# A nanobody against an archaeal type-4 uracil-DNA glycosylase

## The starting interface

The starting design was a 126-residue nanobody (VHH) against a type-4 uracil-DNA glycosylase from a Candidatus Bathyarchaeota archaeon. Every structure and outcome here was predicted computationally, and none was tested by experiment.

Target sequence: MTEKLTKFKELNREIRGCRKCRLWLTRTHALPGEGNTSSKLILIAQAPGYTEDREGKMFIGPSGKKLDELFARVHIDREEIFMTNILRCMLPNYRRPRQDEINACTPYLDKEIELIHPKIIGTLGFVSARYIFKKYGIESELKFPYVCGKIFTVKDKKIIPLRHPAALLYNDSLQKEMIKNYGKLRKLLDSV

Starting nanobody: QVQLVESGGGLVQAGGSLRLSCAVSGRTSSIYAFGWFRQAPGKEREFVAGIKLKNGDKYVADSAKGRFTISRDNAKNSVYLQMDSLKPEDTALYYCAAVLKTSGNGGSRGIANIYWGQGTQVTVSS

Predicted structure:
Amino acid sequence: MTEKLTKFKELNREIRGCRKCRLWLTRTHALPGEGNTSSKLILIAQAPGYTEDREGKMFIGPSGKKLDELFARVHIDREEIFMTNILRCMLPNYRRPRQDEINACTPYLDKEIELIHPKIIGTLGFVSARYIFKKYGIESELKFPYVCGKIFTVKDKKIIPLRHPAALLYNDSLQKEMIKNYGKLRKLLDSV
Amino acid sequence: QVQLVESGGGLVQAGGSLRLSCAVSGRTSSIYAFGWFRQAPGKEREFVAGIKLKNGDKYVADSAKGRFTISRDNAKNSVYLQMDSLKPEDTALYYCAAVLKTSGNGGSRGIANIYWGQGTQVTVSS
């Protein structure tokens, strides 16, 4: 077993047993990131939804199904990438995350990034974009959603903020725009 | 609906003990967790202790570890917070919370509702 896989097993065990913030009380499951731990691409969303929390699996709820539709249109295989969240525990009643919850949970994300060493970081939604822009010192104004689809280069990484697939649950007219911007993930993957 | 009524607060000297009680009534069959929170003046509400009903798993915040114990009495529909070795820093309004899930199905969401009591004041004098 490689050292990397051992460290991921330890990290995921810590995540599953985490009691570092109030979301422990309302969650059923804490969910680690999933996918290819050698991936060149990490996608980072906000938090598990109620379906994911109940079933203990990432990205299987309505937003995850919309994400799979986008992936099919842009030829991305979920099995070849790594997907994770800012928060590993669901937010009750769809409330916004609090900063202390983000602060408590993002060390897990930082460790996932460290272990994978991705070339491409895609953020799904405002909360993940804000964290990643701060983490990598991107000074560009974060005008969401207008920043979506722009590619930022920091050191040897490409960072691309994107609309969260949940947007398609509320506004189907965004589909063409989102396919265009998610297609940029495909182009980035092809160029590395 | 679920109603929560806290009691057992009061004024106590540092090093003393208090036992907070939370009487739970209403639709209790869908409750899956209870928690104790506290809020000092000018501060945000802080999670202090919790208990999951399915497996009895418990949590106590680091600031209270070794001093506070959460428990429940299913027969009396009550949740307790035993507070020992109290410090002035423990002074706060203490809230009981019950977490209920209503089912979601297919592409719909489940909702986790948190019901709060009105709180009981704990004041620890130095």

Numbering runs sequentially along each chain and follows no antibody scheme.

The nanobody sat around the target's helical W24, L25 and T26. Its A33, F37, F47, K52 and V99 surrounded L25, while its Y32, V99 and I114 lay against T26. In CDR2, K52 hydrogen-bonded to the target backbone at W24 and R27, and D57 and Y59 met the target's R19. In CDR3, K101 bonded to the target's T28 and D53, while A112 and R109 reached its N93 and Y94.

Each trial mutated the best design so far, called the parent sequence. All mutations were in the nanobody.

## The charged flanks

Predicted affinity following S103E, in trial 1, turned out higher. The CDR3 serine had made no lasting contact, whereas glutamate formed a salt bridge with the target's R54. The nanobody's K101 also gained a hydrogen bond to the target backbone at T26. A longer, acidic side chain probably suited this spot because it could reach an available positive charge. S103E was carried forward.

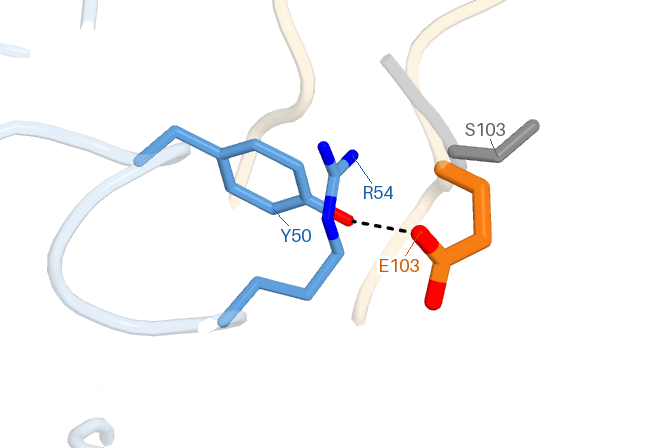
S103E beside the target's Y50 and R54, with the old side chain gray, the new one orange and target residues blue. Each close-up shows one of several predicted models, with close polar atoms joined by dashes; the discussion ignores those that don't recur across predictions.

When K58N was introduced in CDR2 in trial 2, the modelled complex was about as tight as before. Both residues hydrogen-bonded to the target's R19 through their own backbone, which would explain why the side chain mattered little. The parent sequence kept K58.

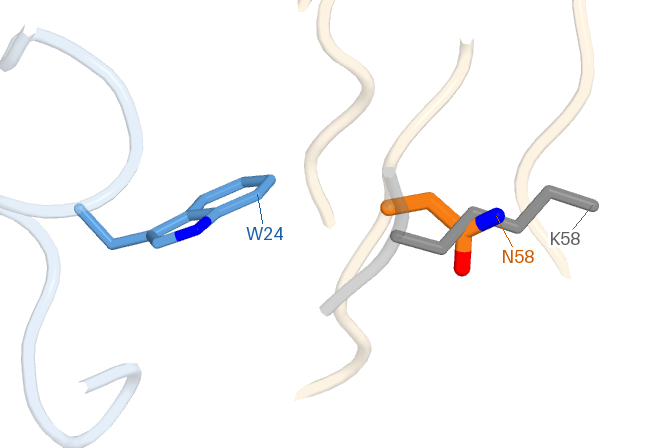
K58N near the target's W24.

The K52R variant of trial 3, modelled with the target, was seemingly a weaker binder. Arginine preserved the hydrogen bonds to the target's W24 and R27 backbone, but traded packing on L25 for packing on R27, another positive residue. A salt bridge from the nanobody's framework E44 to the target's R98 also disappeared. The bulkier cation may have fitted this site less well, and K52 stayed.

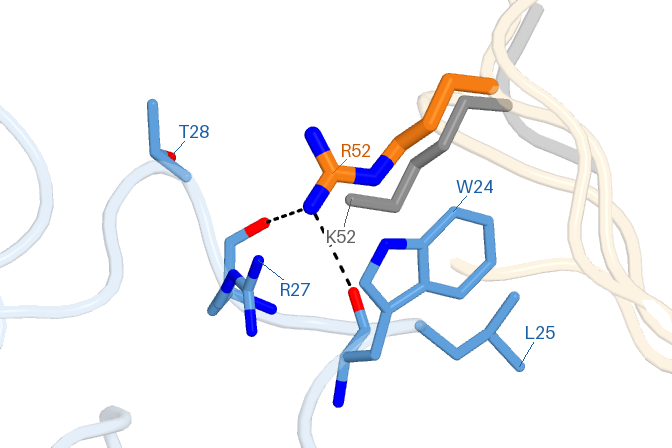
K52R among the target's W24, L25, R27 and T28.

## CDR3 and the loop around N93

Trial 4 combined G104S and A112W, with no appreciable change from the parent sequence in predicted binding. Position 104 made no lasting contact as either residue. Tryptophan kept alanine's backbone hydrogen bond to the target's N93, bonded to the T26 backbone, and packed against T26, Y50, M90, P92 and N93. The nanobody's Y32 gained packing on T26, but its V99 and K101 lost their contacts there and E44 lost its salt bridge. The large ring may have displaced as much as it added. Neither mutation was kept.

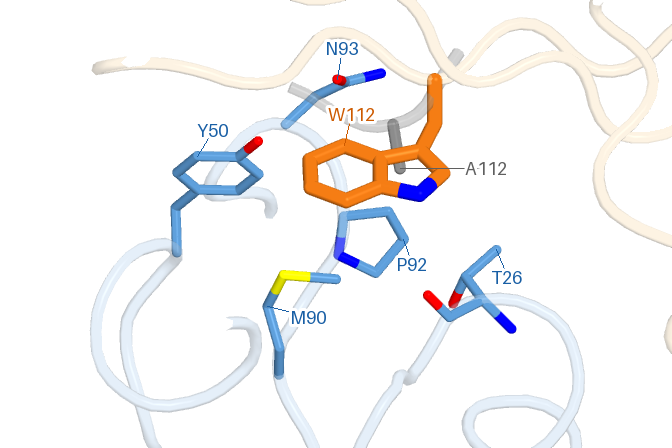
A112W with the target's T26, Y50, M90, P92 and N93.

Computed affinity following R109Y, in trial 5, was essentially unchanged. Arginine had only grazed the target's Y94 and Y170, while tyrosine packed against Y94. That aromatic contact apparently offered little net benefit, and R109 remained.

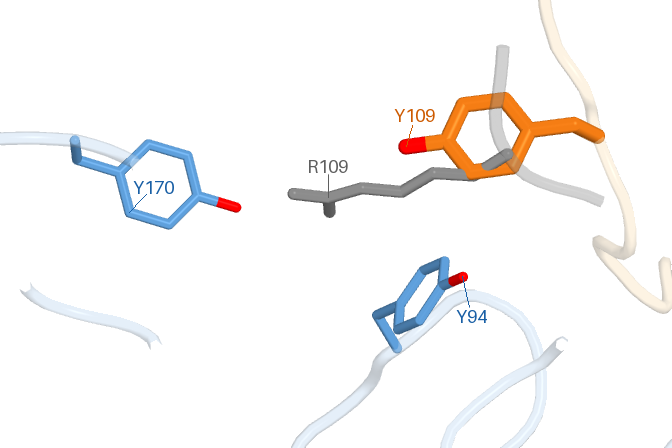
R109Y beside the target's Y94 and Y170.

## CDR1 beside L25

When A33S was introduced in trial 6, the predicted complex was tighter. Serine retained alanine's packing on the target's L25 and added a hydrogen bond to its backbone. Elsewhere in the nanobody, Y32 gained packing on the target's R27 and N113 bonded to N93, although K52 lost its packing on L25. A small hydroxyl probably suited the position by satisfying a backbone group without crowding the leucine. A33S joined S103E in the parent sequence.

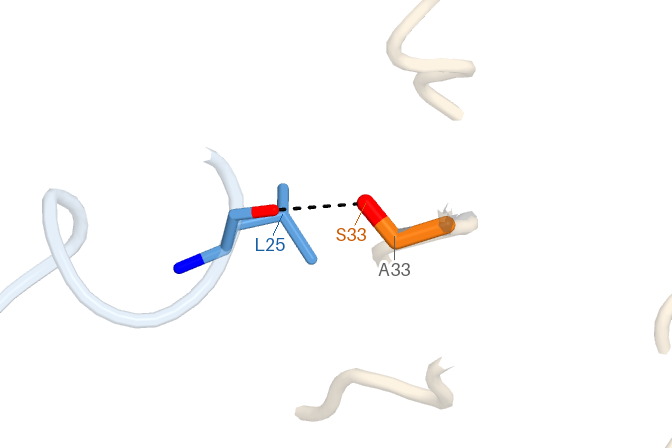
A33S against the target's L25.

The F34M variant of trial 7 seemed no different as a binder in the model. Both side chains made only marginal contact with the target's L25, suggesting little direct role in recognition. The nanobody's K52 regained packing on L25, while its D57 lost the salt bridge to the target's R19. F34 was retained.

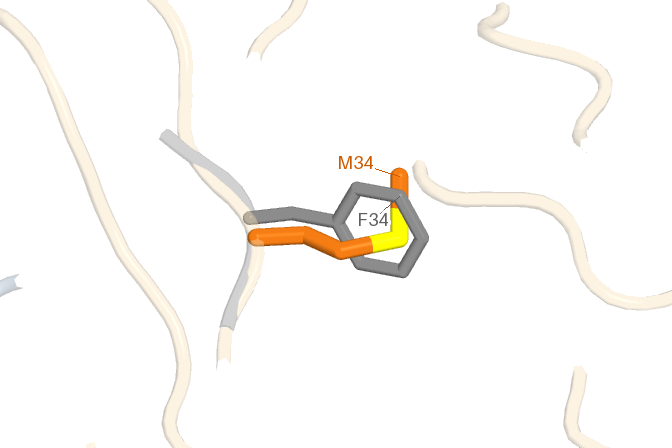
F34M, with no target residue close enough to be drawn.

## The contacts at R19 and R27

D57Q, in trial 8, was a step back from the parent sequence in predicted binding. Aspartate had paired with the target's R19, but neutral glutamine merely brushed W24. A hydrogen bond from the nanobody's R109 to the target's Y170 was also lost. Removing the charge was the likely cost, although trial 7 had lost the same salt bridge without a clear penalty. D57 stayed.

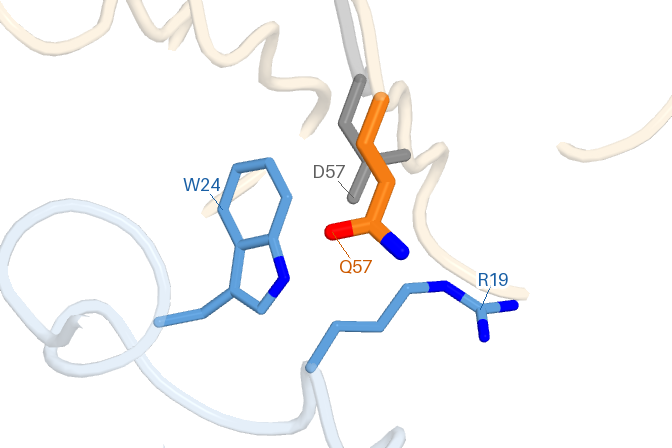
D57Q near the target's R19 and W24.

Predicted affinity following Y32D and D57L together, in trial 9, turned out lower. Tyrosine had packed on the target's R27 and hydrogen-bonded to its backbone, whereas the short aspartate hardly reached L25. Leucine at 57 could not form the salt bridge and only skimmed the target's R19 and W24. New contacts between the nanobody's K52 and the target's L25 apparently did not compensate. Either mutation could have been responsible, and both were discarded.

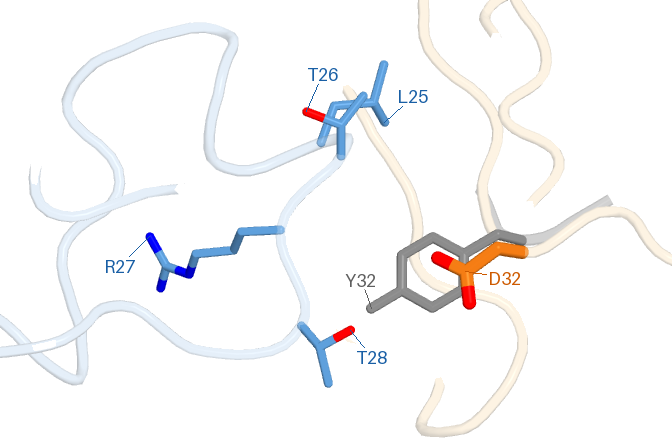
Y32D with the target's L25, T26, R27 and T28.

When Y32R was introduced alone in trial 10, the complex was predicted to be far weaker. The variant could not be placed reliably on the target, so its contacts were unknown. Losing the ring that lay against the target's R27, and putting a positive charge in its place, were plausible causes. The parent sequence kept Y32.

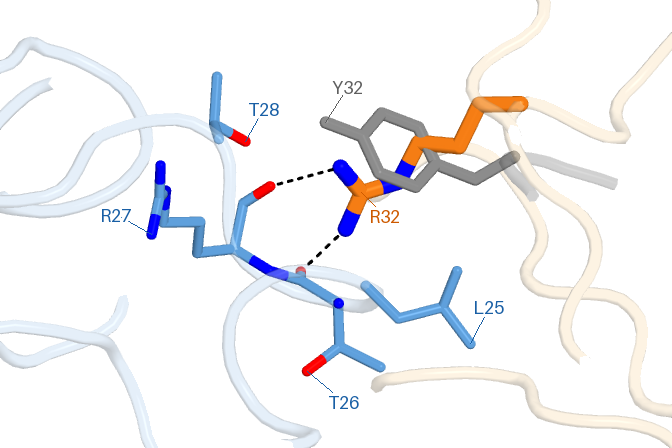
Y32R near the target's L25, T26, R27 and T28.

## CDR3 around T26 and D53

The K101Q and I114P variant of trial 11 was, as modelled, a much weaker binder. Lysine had hydrogen-bonded to the target's T28 and T26 backbone, paired with D53 and packed on M90. Isoleucine had packed on T26. Glutamine removed the charge and proline could have distorted the end of CDR3, but no dependable arrangement emerged and the two effects could not be separated. Neither mutation was kept.

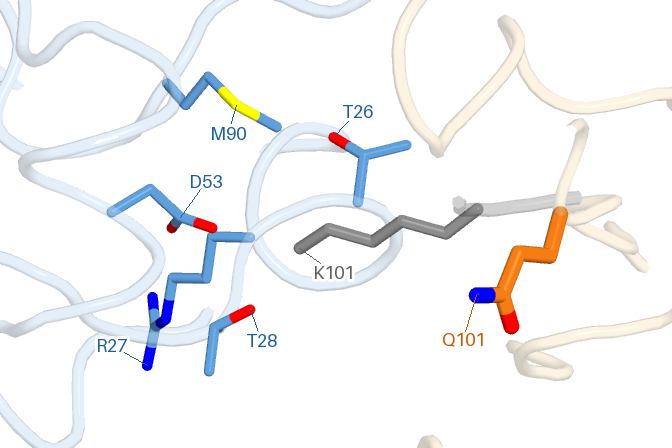
K101Q with the target's T26, R27, T28, D53 and M90.

N105P, in trial 12, left predicted binding level with the parent sequence. Neither residue held a contact with the target, and the only loss was the bond from the nanobody's R109 to the target's Y170. This part of CDR3 seemed to tolerate a more rigid residue without profiting from it. N105 remained.

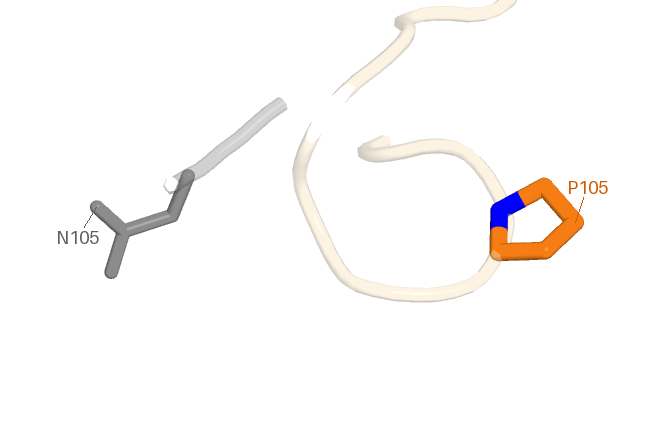
N105P, with the old binder laid onto the new pose and no target residue close enough to be drawn.

Computed affinity following D57I and K101R, in trial 13, was lower. Isoleucine gave up the salt bridge to the target's R19, leaving only glancing contact with R19 and W24. Arginine preserved lysine's bonds to the target's T26, T28 and D53 but lost the packing on M90, and the nanobody's R109 again lost its bond to Y170. Removing D57 might have sufficed to explain the decline, as in trial 8, so arginine's own effect remained uncertain. Both mutations were dropped.

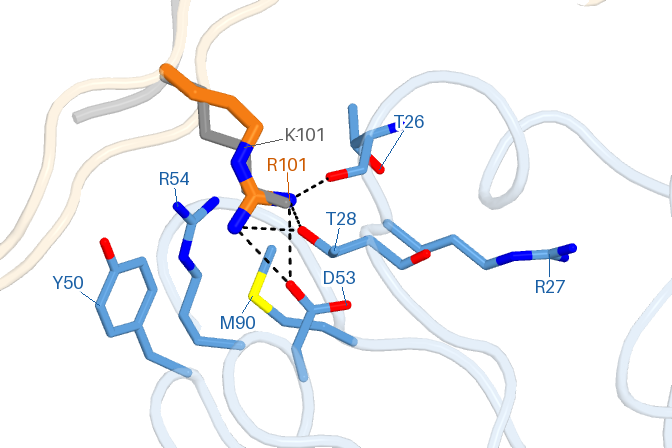
K101R among the target's T26, R27, T28, Y50, D53, R54 and M90.

When S33L and K101H were introduced in trial 14, the modelled complex was far weaker. Its geometry was too uncertain for contacts to be read. Leucine lacked the hydroxyl that had bonded to the target's L25 backbone and may have crowded that site. Histidine, shorter than lysine and mostly neutral, was probably a poor partner for the target's D53. Neither could be blamed individually, and the parent sequence stood.

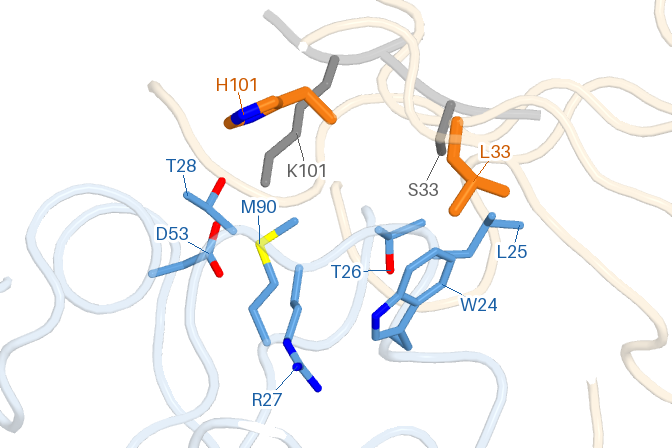
K101H and S33L, laid onto the earlier design's pose, with the target's W24, L25, T26, R27, T28, D53 and M90.

The D57Q and V99H variant of trial 15 appeared a much weaker binder in the prediction, with no trustworthy placement on the target. D57Q alone had cost less, which implicated V99H in the further decline, at least in this combination. Valine had packed on the target's L25 and T26, where a larger, polar ring would probably fit badly. Both mutations were set aside.

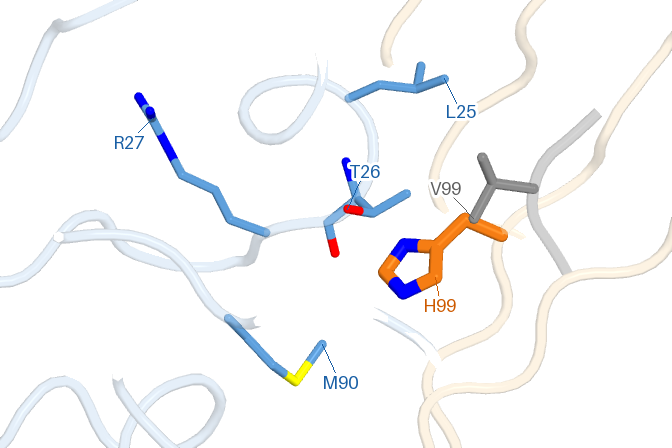
V99H near the target's L25, T26, R27 and M90.

## The surfaces at N93 and W24

N113T, in trial 16, was a large improvement on the parent sequence in predicted binding. Asparagine had hydrogen-bonded to the target's N93, which threonine only just touched, so the local contact did not explain the result. The gains lay elsewhere in CDR3: K101 packed on the target's Y50, E103 hydrogen-bonded to Y50, and I111 packed on N93. A close approach between the nanobody's acidic E44 and D100 also disappeared. The branched threonine may have favored a better-fitting loop shape. N113T was carried forward.

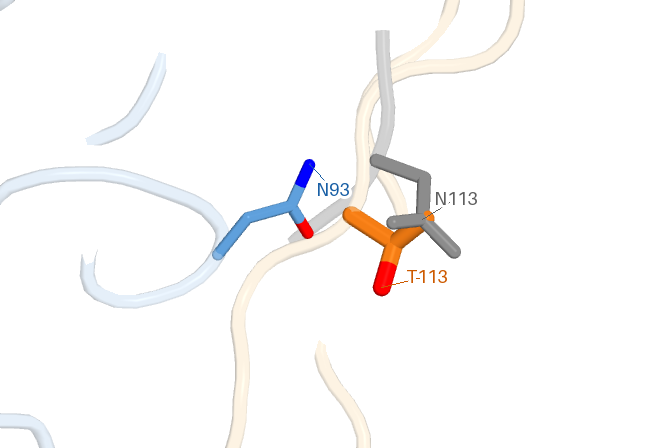
N113T beside the target's N93.

Predicted affinity following Y59M and I114L, in trial 17, turned out higher. Methionine kept tyrosine's packing on the target's R19 and W24 and also reached C21, although the nanobody's F47 lost contact with W24. Leucine packed on the target's T26 and P92, as isoleucine had. The flexible methionine may have followed the surface more closely, but neither mutation was tested alone. Both were kept.

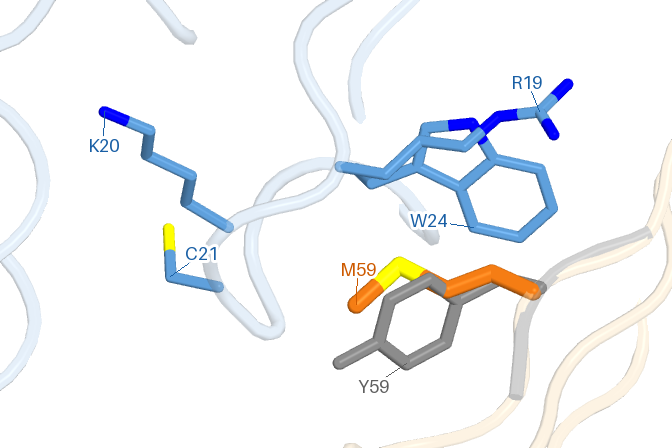
Y59M with the target's R19, K20, C21 and W24.

## The resulting complex

The best design carried A33S, Y59M, S103E, N113T and I114L. It was predicted to bind far better than the starting nanobody, and its interface was modelled with confidence. In this model, T113 did hydrogen-bond to the target's N93.

Final nanobody: QVQLVESGGGLVQAGGSLRLSCAVSGRTSSIYSFGWFRQAPGKEREFVAGIKLKNGDKMVADSAKGRFTISRDNAKNSVYLQMDSLKPEDTALYYCAAVLKTEGNGGSRGIATLYWGQGTQVTVSS

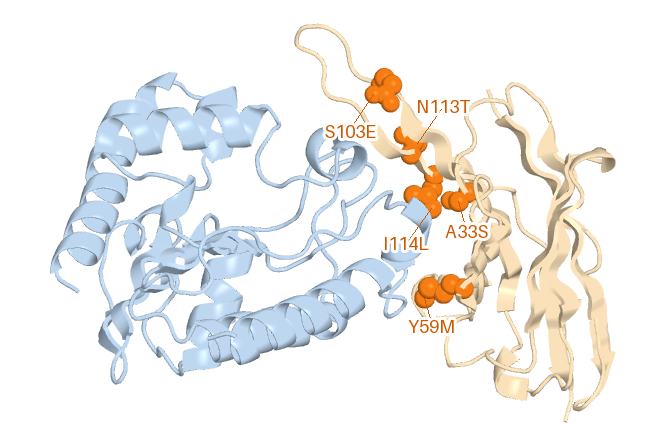
The whole final complex, with the target pale blue, the binder pale orange and the side chains that differ from the start shown as orange spheres.

## What the target wants

The predictions favored close packing around the target's W24, L25 and T26, together with hydrogen bonds to the backbone from W24 to R27. On the nanobody, that meant tyrosine at 32, a small hydroxyl at 33, lysine at 52 and compact valine at 99. Framework F37 and F47 completed the cover over L25, though neither was varied. Methionine at 59 and leucine at 114 were favored as a pair.

Around this core, the models favored complementary charges: the nanobody's D57 for the target's R19, E103 for R54 and, less firmly established, K101 for D53. Threonine was strongly favored at 113, possibly for helping CDR3 settle against the target's Y50 and N93.

The predictions argued against arginine at 32 or 52, beside the target's R27, and against removing the acid at 57. Bulkier residues at 33 or 99, neutral ones at 101 and proline at 114 also looked risky, though each was seen only alongside another mutation. The substitutions tried at 34, 58, 104, 105, 109 and 112 brought no predicted gain, even where an aromatic ring added contacts.